Editing a nanobody against a DUF2653 protein from Peribacillus deserti

The target, a DUF2653 domain-containing protein (possibly just one domain of it): MEILFNEQDLIDSLCVYTSLRENIPPEQVQADLGYDQEYGFSASSLAYGRTLRFDEQDMIDAVADYLQEYHQFRPDSLHVKFSYLEEDGIAAVIQVNNSY

The starting nanobody: QVQLVETGGGLVQTGGSLRLSCKASGRTFSIDKMGWFRQAPGKERDFVAKIKLSRGSTTYADSVKGRFTISRDNASNMVYLLMNNLKPEDTAVYYCAATPFGDIYPDPSYDNDYWGQGTQVTVSS

Structure prediction before any mutation:
Amino acid sequence: MEILFNEQDLIDSLCVYTSLRENIPPEQVQADLGYDQEYGFSASSLAYGRTLRFDEQDMIDAVADYLQEYHQFRPDSLHVKFSYLEEDGIAAVIQVNNSY
Amino acid sequence: QVQLVETGGGLVQTGGSLRLSCKASGRTFSIDKMGWFRQAPGKERDFVAKIKLSRGSTTYADSVKGRFTISRDNASNMVYLLMNNLKPEDTAVYYCAATPFGDIYPDPSYDNDYWGQGTQVTVSS
């Protein structure tokens, strides 16, 4: 089974990720996605003047937490792959592995 | 507010093994990641391995992949570094480090980063 996250879905996942850890309403979090050909995928969020930095593994964790929280998937059964396309921006494909 | 104490360093021959341990105490709920860095004499502190405490996902420096294994025991607030097939170039002081949420690597310029005192690992030929 595959799930597709567009750029806004990824931004929403990071806002929720920051919100839950920092105890801040998610609408008060601004998230940005990044891709660098040398350094790969990254993200950041801004919450109450503080910038939080995320590497690709943090972005994977944010997607997994989001799917568990709102869609009841088990986080350890998910494989996330990010992509960058100039027309569409940053997106992800999540593959769900059934282990039971 | 978080104290990190490393143990398990020592002298070992080439090809040998050691397991380093790091105990975290204090306000450990603020920590998102723990890891190991090493510093050889006259060199900068180099990344070795890190683990996310929530999910256990791991990242390794290329120079140690396949030889070193980082693991955690959240119940005891412990992180371990199992070092196999040790080489003379692995000789260094090994530091445990802890990083709060929203940081990627420990940075000595950030007030929220935590470091242990270090433990010496010496690999003889």
């Amino acid at each position: 089974m595959e799930i597709l996250f567009n750029e806004q879905d990824l931004i929403d996942s990071l806002c929720v990720y920051t919100s839950l850890r920092e105890n801040i309403p998610p609408e008060q979090v601004q998230a940005d996605l990044g891709y660098d050909q040398e350094y790969g995928f990254s993200a950041s969020s801004l919450a109450y003047g503080r910038t939080l930095r995320f590497d690709e593994q943090d972005m994977i964790d944010a997607v997994a937490d989001y799917l568990q929280e709102y869609h009841q998937f088990r986080p350890d059964s998910l494989h996330v792959k990010f992509s960058y396309l100039e027309e569409d921006g940053i997106a992800a494909v999540i593959q769900v592995n059934n282990s039971y | 507010q978080v104290q990190l104490v490393e143990t398990g360093g020592g002298l070992v021959q080439t090809g040998g093994s050691l397991r380093l341990s790091c105990k975290a105490s204090g306000r450990t709920f603020s920590i998102d990641k723990m890891g190991w860095f090493r510093q050889a004499p006259g060199k900068e502190r180099d990344f070795v391995a890190k683990i996310k405490l929530s999910r256990g996902s791991t990242t390794y420096a290329d120079s140690v992949k396949g030889r070193f294994t980082i693991s955690r025991d959240n119940a005891s607030n412990m992180v371990y570094l199992l070092m196999n097939n040790l080489k003379p170039e692995d000789t260094a002081v090994y530091y445990c480090a802890a990083t709060p949420f929203g940081d990627i690597y420990p940075d000595p310029s950030y007030d929220n980063d935590y470091w242990g005192q270090g433990t010496q690992v010496t690999v003889s030929s």

The site combines a helical patch on the target (Y17, T18, R21, E22), an acidic helix (Q57, D58, D61, A64, D65, Q68), a strand (R50, L52, R53, F54) and the loop residue D55. At the start, the binder's CDR1 and CDR2 meet it mainly through charged side chains, while CDR3 lies against the strand and the helical patch. Numbering runs sequentially along each chain, not by an antibody scheme.

Every structure and every effect on binding described here is computed, not measured. Each step makes one edit to the reference, meaning the best design so far, and edits always name binder residues.

Step 1. D103E, in CDR3, has a strongly negative predicted effect. The original aspartate only grazes target R53, and the glutamate variant has no reliable docked position. The edit keeps the charge and adds just one methylene, so the loss of such a faint contact hardly explains the result. The starting design remains the reference.

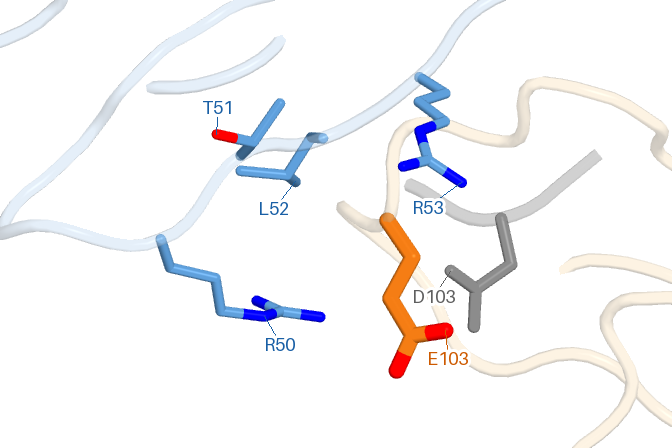
D103E laid onto the earlier design's pose near target R50, T51, L52 and R53, with the old side chain in gray, the new one in orange and target residues in blue. Throughout, dashed lines are the polar contacts of just the one model drawn; the discussion ignores those that don't recur across predictions.

Step 2. D32S, in CDR1, gives a much poorer predicted binder. Binder D32 forms a salt bridge with target R21 but also sits near the like-charged target D58. Serine removes both the attraction and the repulsion, and the complex can no longer be modelled with confidence. In this design the salt bridge is probably worth more than the repulsion costs, so D32 stays.

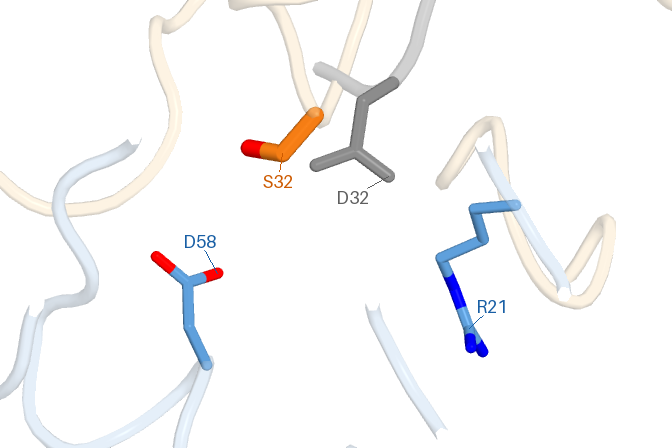
Binder edit D32S, shown with target R21 and D58.

Step 3. With K52F, in CDR2, the modelled interface improves. The lysine hydrogen-bonds to target Y17 and forms salt bridges with target D58 and D61. Phenylalanine gives these up and packs against target Q57 and D58. Two hydrogen bonds appear nearby, from binder S54 to target R21 and from binder S57 to target D61.

Lysine looks like the natural partner for an acidic helix, but exposed salt bridges compete with water and restrain a flexible side chain. A rigid ring may cover this surface better while letting its neighbors make the polar contacts. K52F enters the reference.

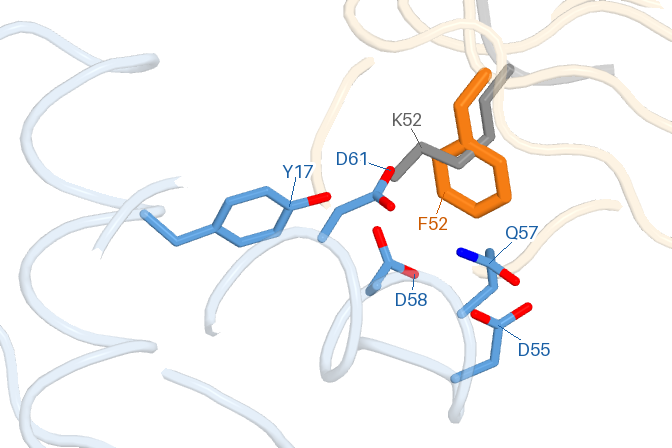
Binder edit K52F, shown with target Y17, D55, Q57, D58 and D61.

Step 4. R55S, also in CDR2, ranks far worse. The arginine lies across target D61 and A64 and ends in a salt bridge with target D65. Serine has neither the reach nor the charge for this, which may be why the variant finds no dependable binding mode. The reference keeps R55.

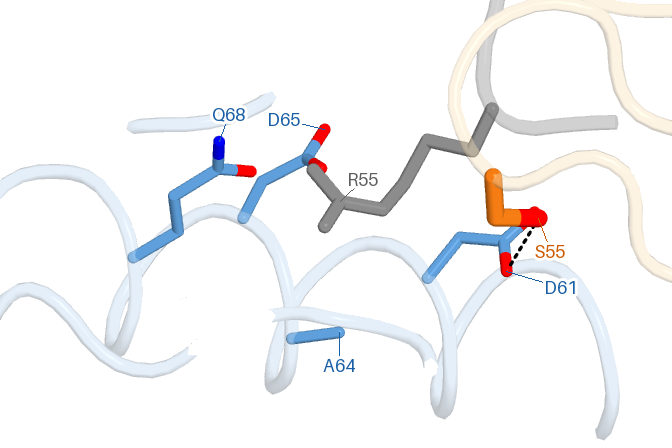
Binder edit R55S, shown with target D61, A64, D65 and Q68.

Step 5. The CDR2 variant S54T is predicted to bind more tightly. Serine hydrogen-bonds to target R21, whereas threonine packs against it. Arginine offers a long hydrocarbon stem as well as a charged tip, and the extra methyl group plausibly makes use of that kind of surface. S54T joins K52F in the reference.

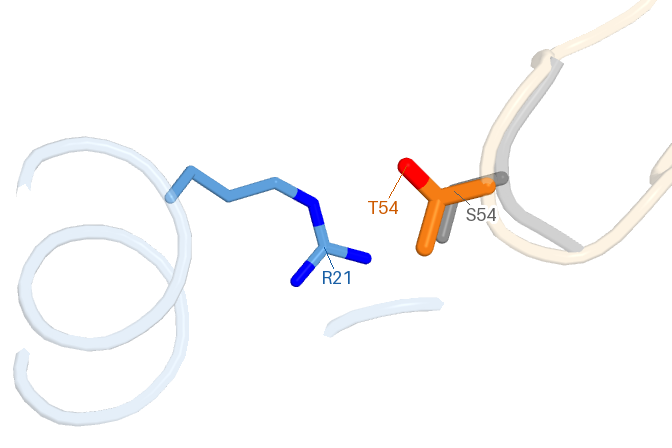
Binder edit S54T, shown with target R21.

Step 6. D103E, now on the reference carrying F52 and T54, again makes the modelled interface deteriorate sharply. In this background the aspartate forms a salt bridge with target R53. Glutamate could do the same in principle, yet its placement on the target is uncertain. Since the edit also fares badly in step 1, where that bridge is absent, a disrupted bridge cannot be the whole explanation. D103 stays.

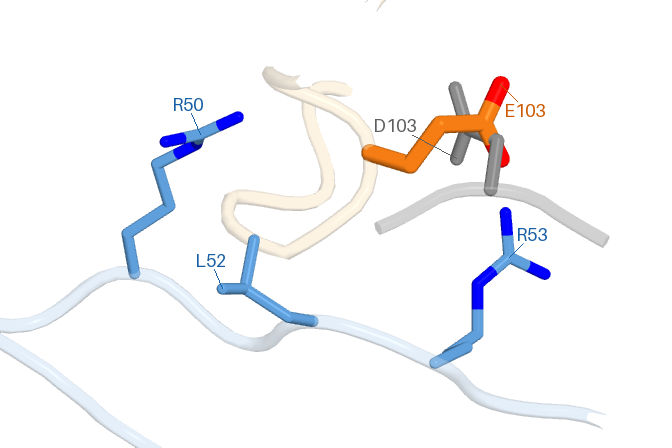
Binder edit D103E laid onto the earlier design's pose, with target R50, L52 and R53.

Step 7. For S57I, in CDR2, the predicted effect is large and negative. The serine rests against target Q57 and hydrogen-bonds to target D61. Isoleucine has no hydroxyl and brings a bulkier, nonpolar group toward a carboxylate, and no convincing complex emerges. This spot seems to suit a small hydrogen-bond donor, and the edit is dropped.

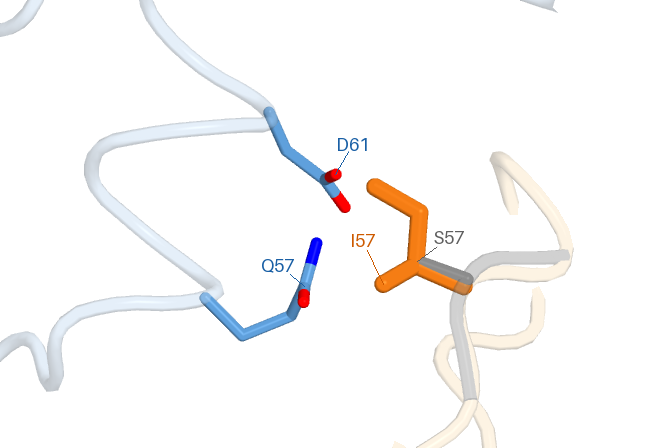
Binder edit S57I laid onto the earlier design's pose, with target Q57 and D61.

Step 8. The F52I variant is predicted to bind far more weakly. Phenylalanine packs against target Q57 and D58, while the isoleucine version cannot be docked confidently. Read alongside step 3, this suggests that simply replacing lysine with something hydrophobic is not enough: the ring's reach and flat shape probably matter. F52 is retained.

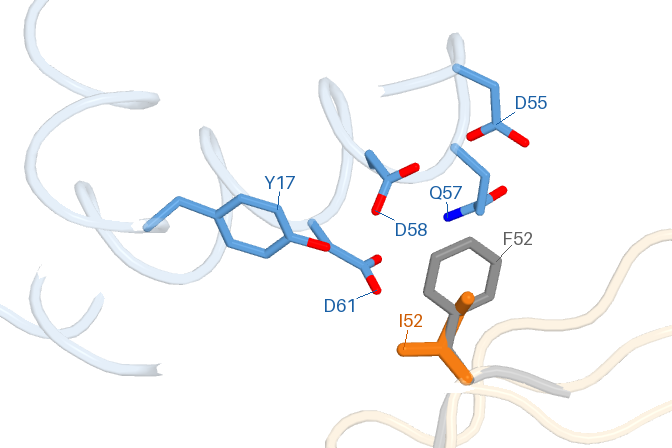
Binder edit F52I laid onto the earlier design's pose, with target Y17, D55, Q57, D58 and D61.

Step 9. G102D, in CDR3, ranks much worse. The glycine makes a backbone-to-backbone hydrogen bond with R53 on the target strand. An aspartate might seem attractive so near an arginine, but the variant has no well-defined position on the target. Backbone pairing needs a close approach, and a side chain here may crowd the strand or disfavor a loop shape that glycine permits. G102 stays.

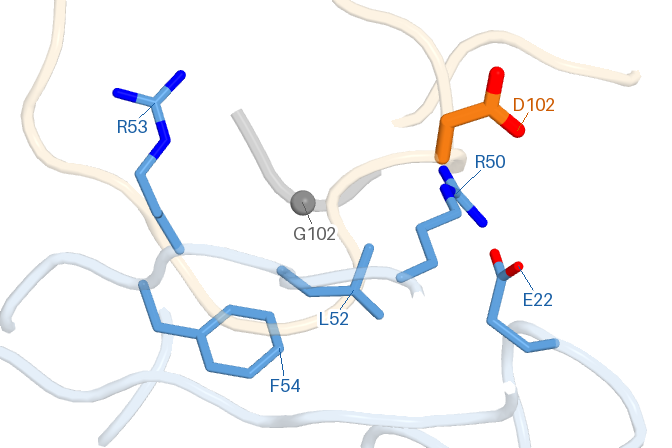
Binder edit G102D laid onto the earlier design's pose, with target E22, R50, L52, R53 and F54.

Step 10. R55Y yields a far poorer predicted binder. In the current reference the arginine packs against target D61, A64 and P75, forms a salt bridge with D65 and hydrogen-bonds to Q68. Tyrosine covers the same surface and hydrogen-bonds to D65, but the salt bridge and the Q68 bond are gone, and binder T54 loses its packing against target R21. Filling the space apparently does not make up for the charged tip, so R55 remains.

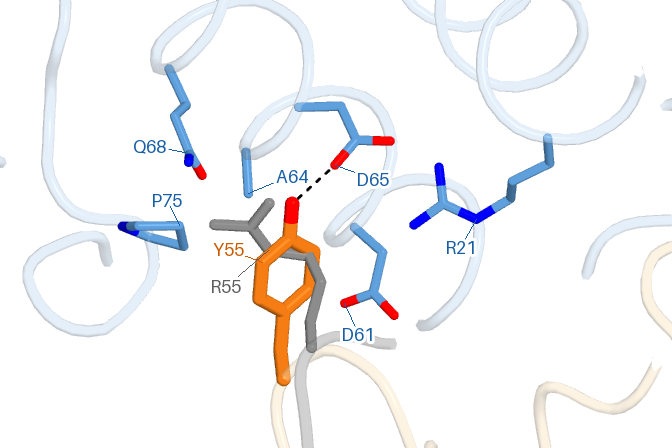
Binder edit R55Y, shown with target R21, D61, A64, D65, Q68 and P75.

Step 11. With F101Y, in CDR3, the modelled interface deteriorates badly. The phenylalanine nestles between target Y17, T18, R21 and E22 on the helical side and L52 and F54 on the strand. Tyrosine adds only a hydroxyl, yet the predicted arrangement becomes unreliable. The pocket likely lacks either room for that group or a partner to repay its burial. The reference keeps F101.

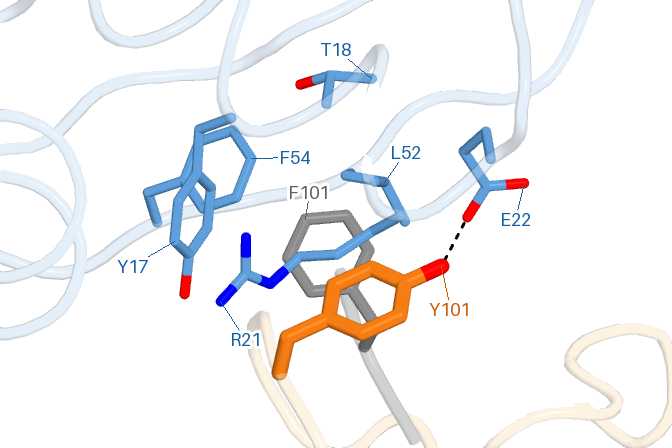
Binder edit F101Y, shown with target Y17, T18, R21, E22, L52 and F54.

Step 12. T58Y, in CDR2, has a strongly negative predicted effect. The threonine just brushes target Q57, and the tyrosine makes no consistent contact with the target. These contacts do not account for so large a drop. An indirect effect on the shape of CDR2 is possible, and the edit is discarded.

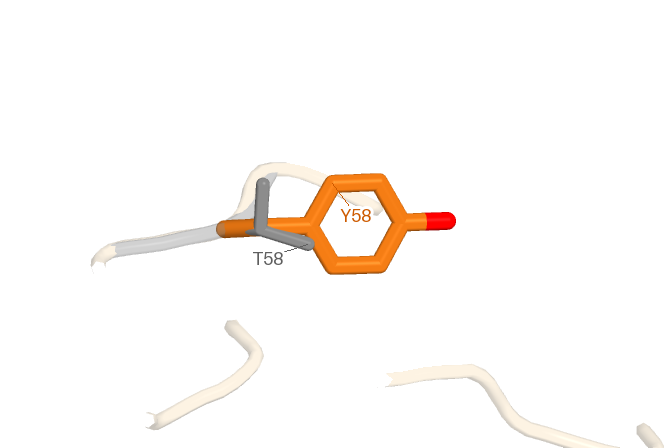
Binder edit T58Y with the old binder laid onto the new pose, and no target residue near enough to draw.

Step 13. The R55M design is predicted to bind much more weakly. Methionine resembles the arginine stem that lies over target D61, A64 and P75, but it cannot reproduce the salt bridge to D65 or the hydrogen bond to Q68, and no trustworthy complex results. Small, aromatic and long nonpolar replacements all fare badly, which points to the positively charged tip as the shared loss. R55 is kept.

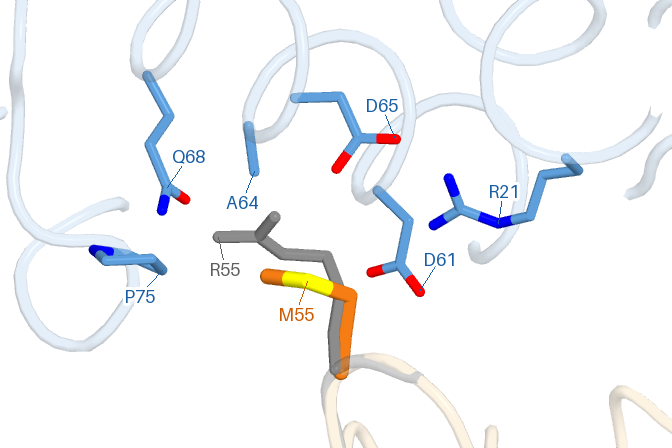
Binder edit R55M laid onto the earlier design's pose, with target R21, D61, A64, D65, Q68 and P75.

Step 14. Y105L, in CDR3, ranks better. Neither tyrosine nor leucine touches the target consistently, so direct contacts do not explain the gain. The new contact is in CDR2, where binder T59 now packs against target Q57. The smaller side chain may let the loops settle slightly differently. Y105L is carried forward with K52F and S54T.

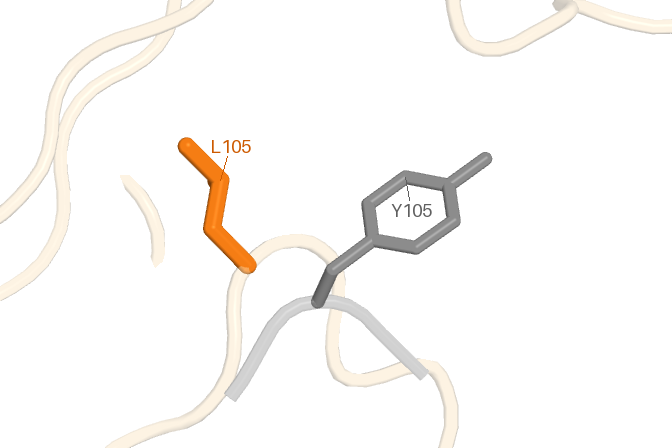
Binder edit Y105L, with no target residue near enough to draw.

Step 15. D103Q leaves predicted binding essentially unchanged. Aspartate and glutamine both make only glancing contact with target R53. In this reference, then, the position seems not to need a negative charge, and it accepts a side chain as long as glutamate. Length alone is therefore a weak explanation for steps 1 and 6, though those use earlier backgrounds. With nothing gained, D103 stays.

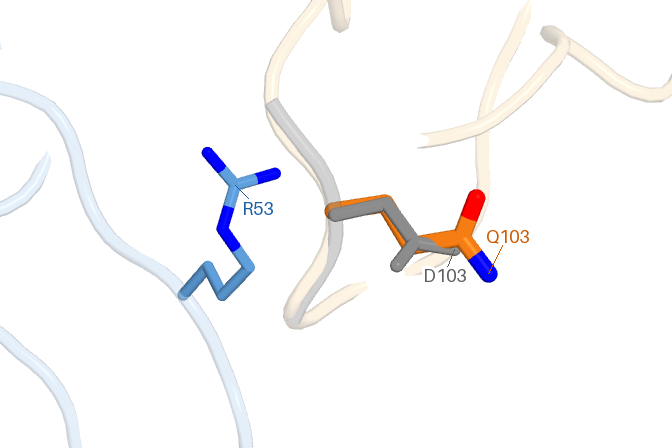
Binder edit D103Q, shown with target R53.

Step 16. S57I, repeated on the reference carrying L105, is again a much poorer predicted binder. Serine packs against target Q57 and hydrogen-bonds to target D61. Isoleucine only packs against D61, and the nanobody shifts on the target. As in step 7, added bulk and the missing hydroxyl are the likely causes, and S57 is retained.

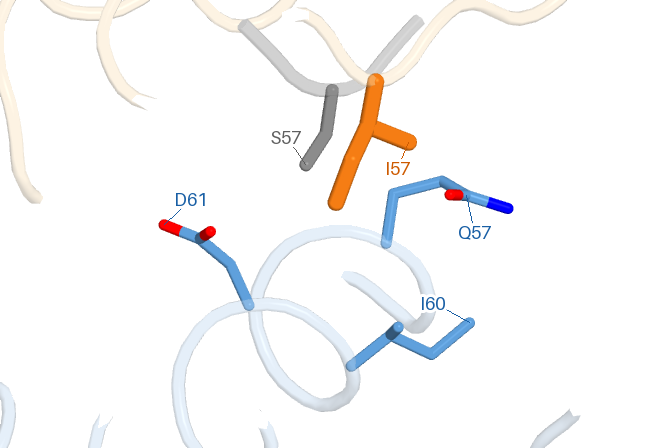
Binder edit S57I, shown with target Q57, I60 and D61.

The best design overall is the one from step 14, with K52F, S54T and Y105L. It ranks far better than the start, and its interface is predicted with confidence.

Its sequence: QVQLVETGGGLVQTGGSLRLSCKASGRTFSIDKMGWFRQAPGKERDFVAKIFLTRGSTTYADSVKGRFTISRDNASNMVYLLMNNLKPEDTAVYYCAATPFGDILPDPSYDNDYWGQGTQVTVSS

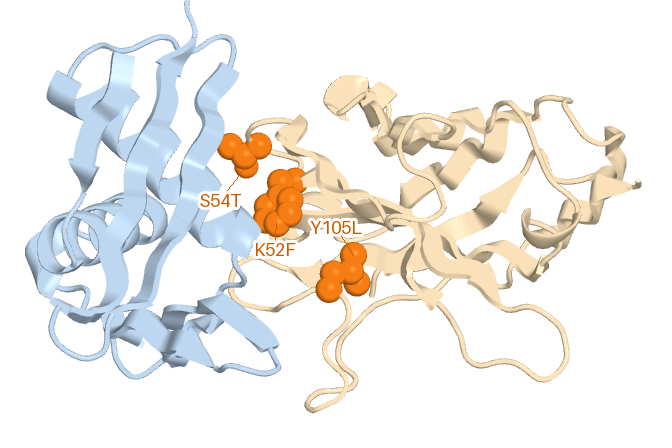
The whole final complex, with the target in pale blue, the binder in pale orange and the side chains that differ from the start as orange spheres.

So what does this target want from a binder? On the CDR3 side, the predictions favor phenylalanine at binder position 101, in the pocket between the helical patch and the strand, followed by glycine at 102 for backbone pairing with target R53. Leucine is preferred to tyrosine at 105, apparently for indirect reasons.

Along the acidic helix, they favor a mix of shape and charge: an aromatic ring at binder 52 against target Q57 and D58, arginine at 55 reaching target D65 and Q68, and a small hydroxyl side chain at 57 for target D61. Threonine at binder 54 suits the neighboring target R21.

The final model also has salt bridges from binder K33 to target D58, binder K50 to target D55 and binder D107 to target R53, plus packing by binder T59 and I104, though no edit tests these positions. Binder D32 is preferred to serine in the starting design, but its bridge to target R21 is absent from the final model.

The predictions argue against uncharged replacements at binder 55, isoleucine at 52 or 57, tyrosine at 58 or 101, aspartate at 102 and glutamate at 103. Even a conservative swap can carry a large predicted cost at this site.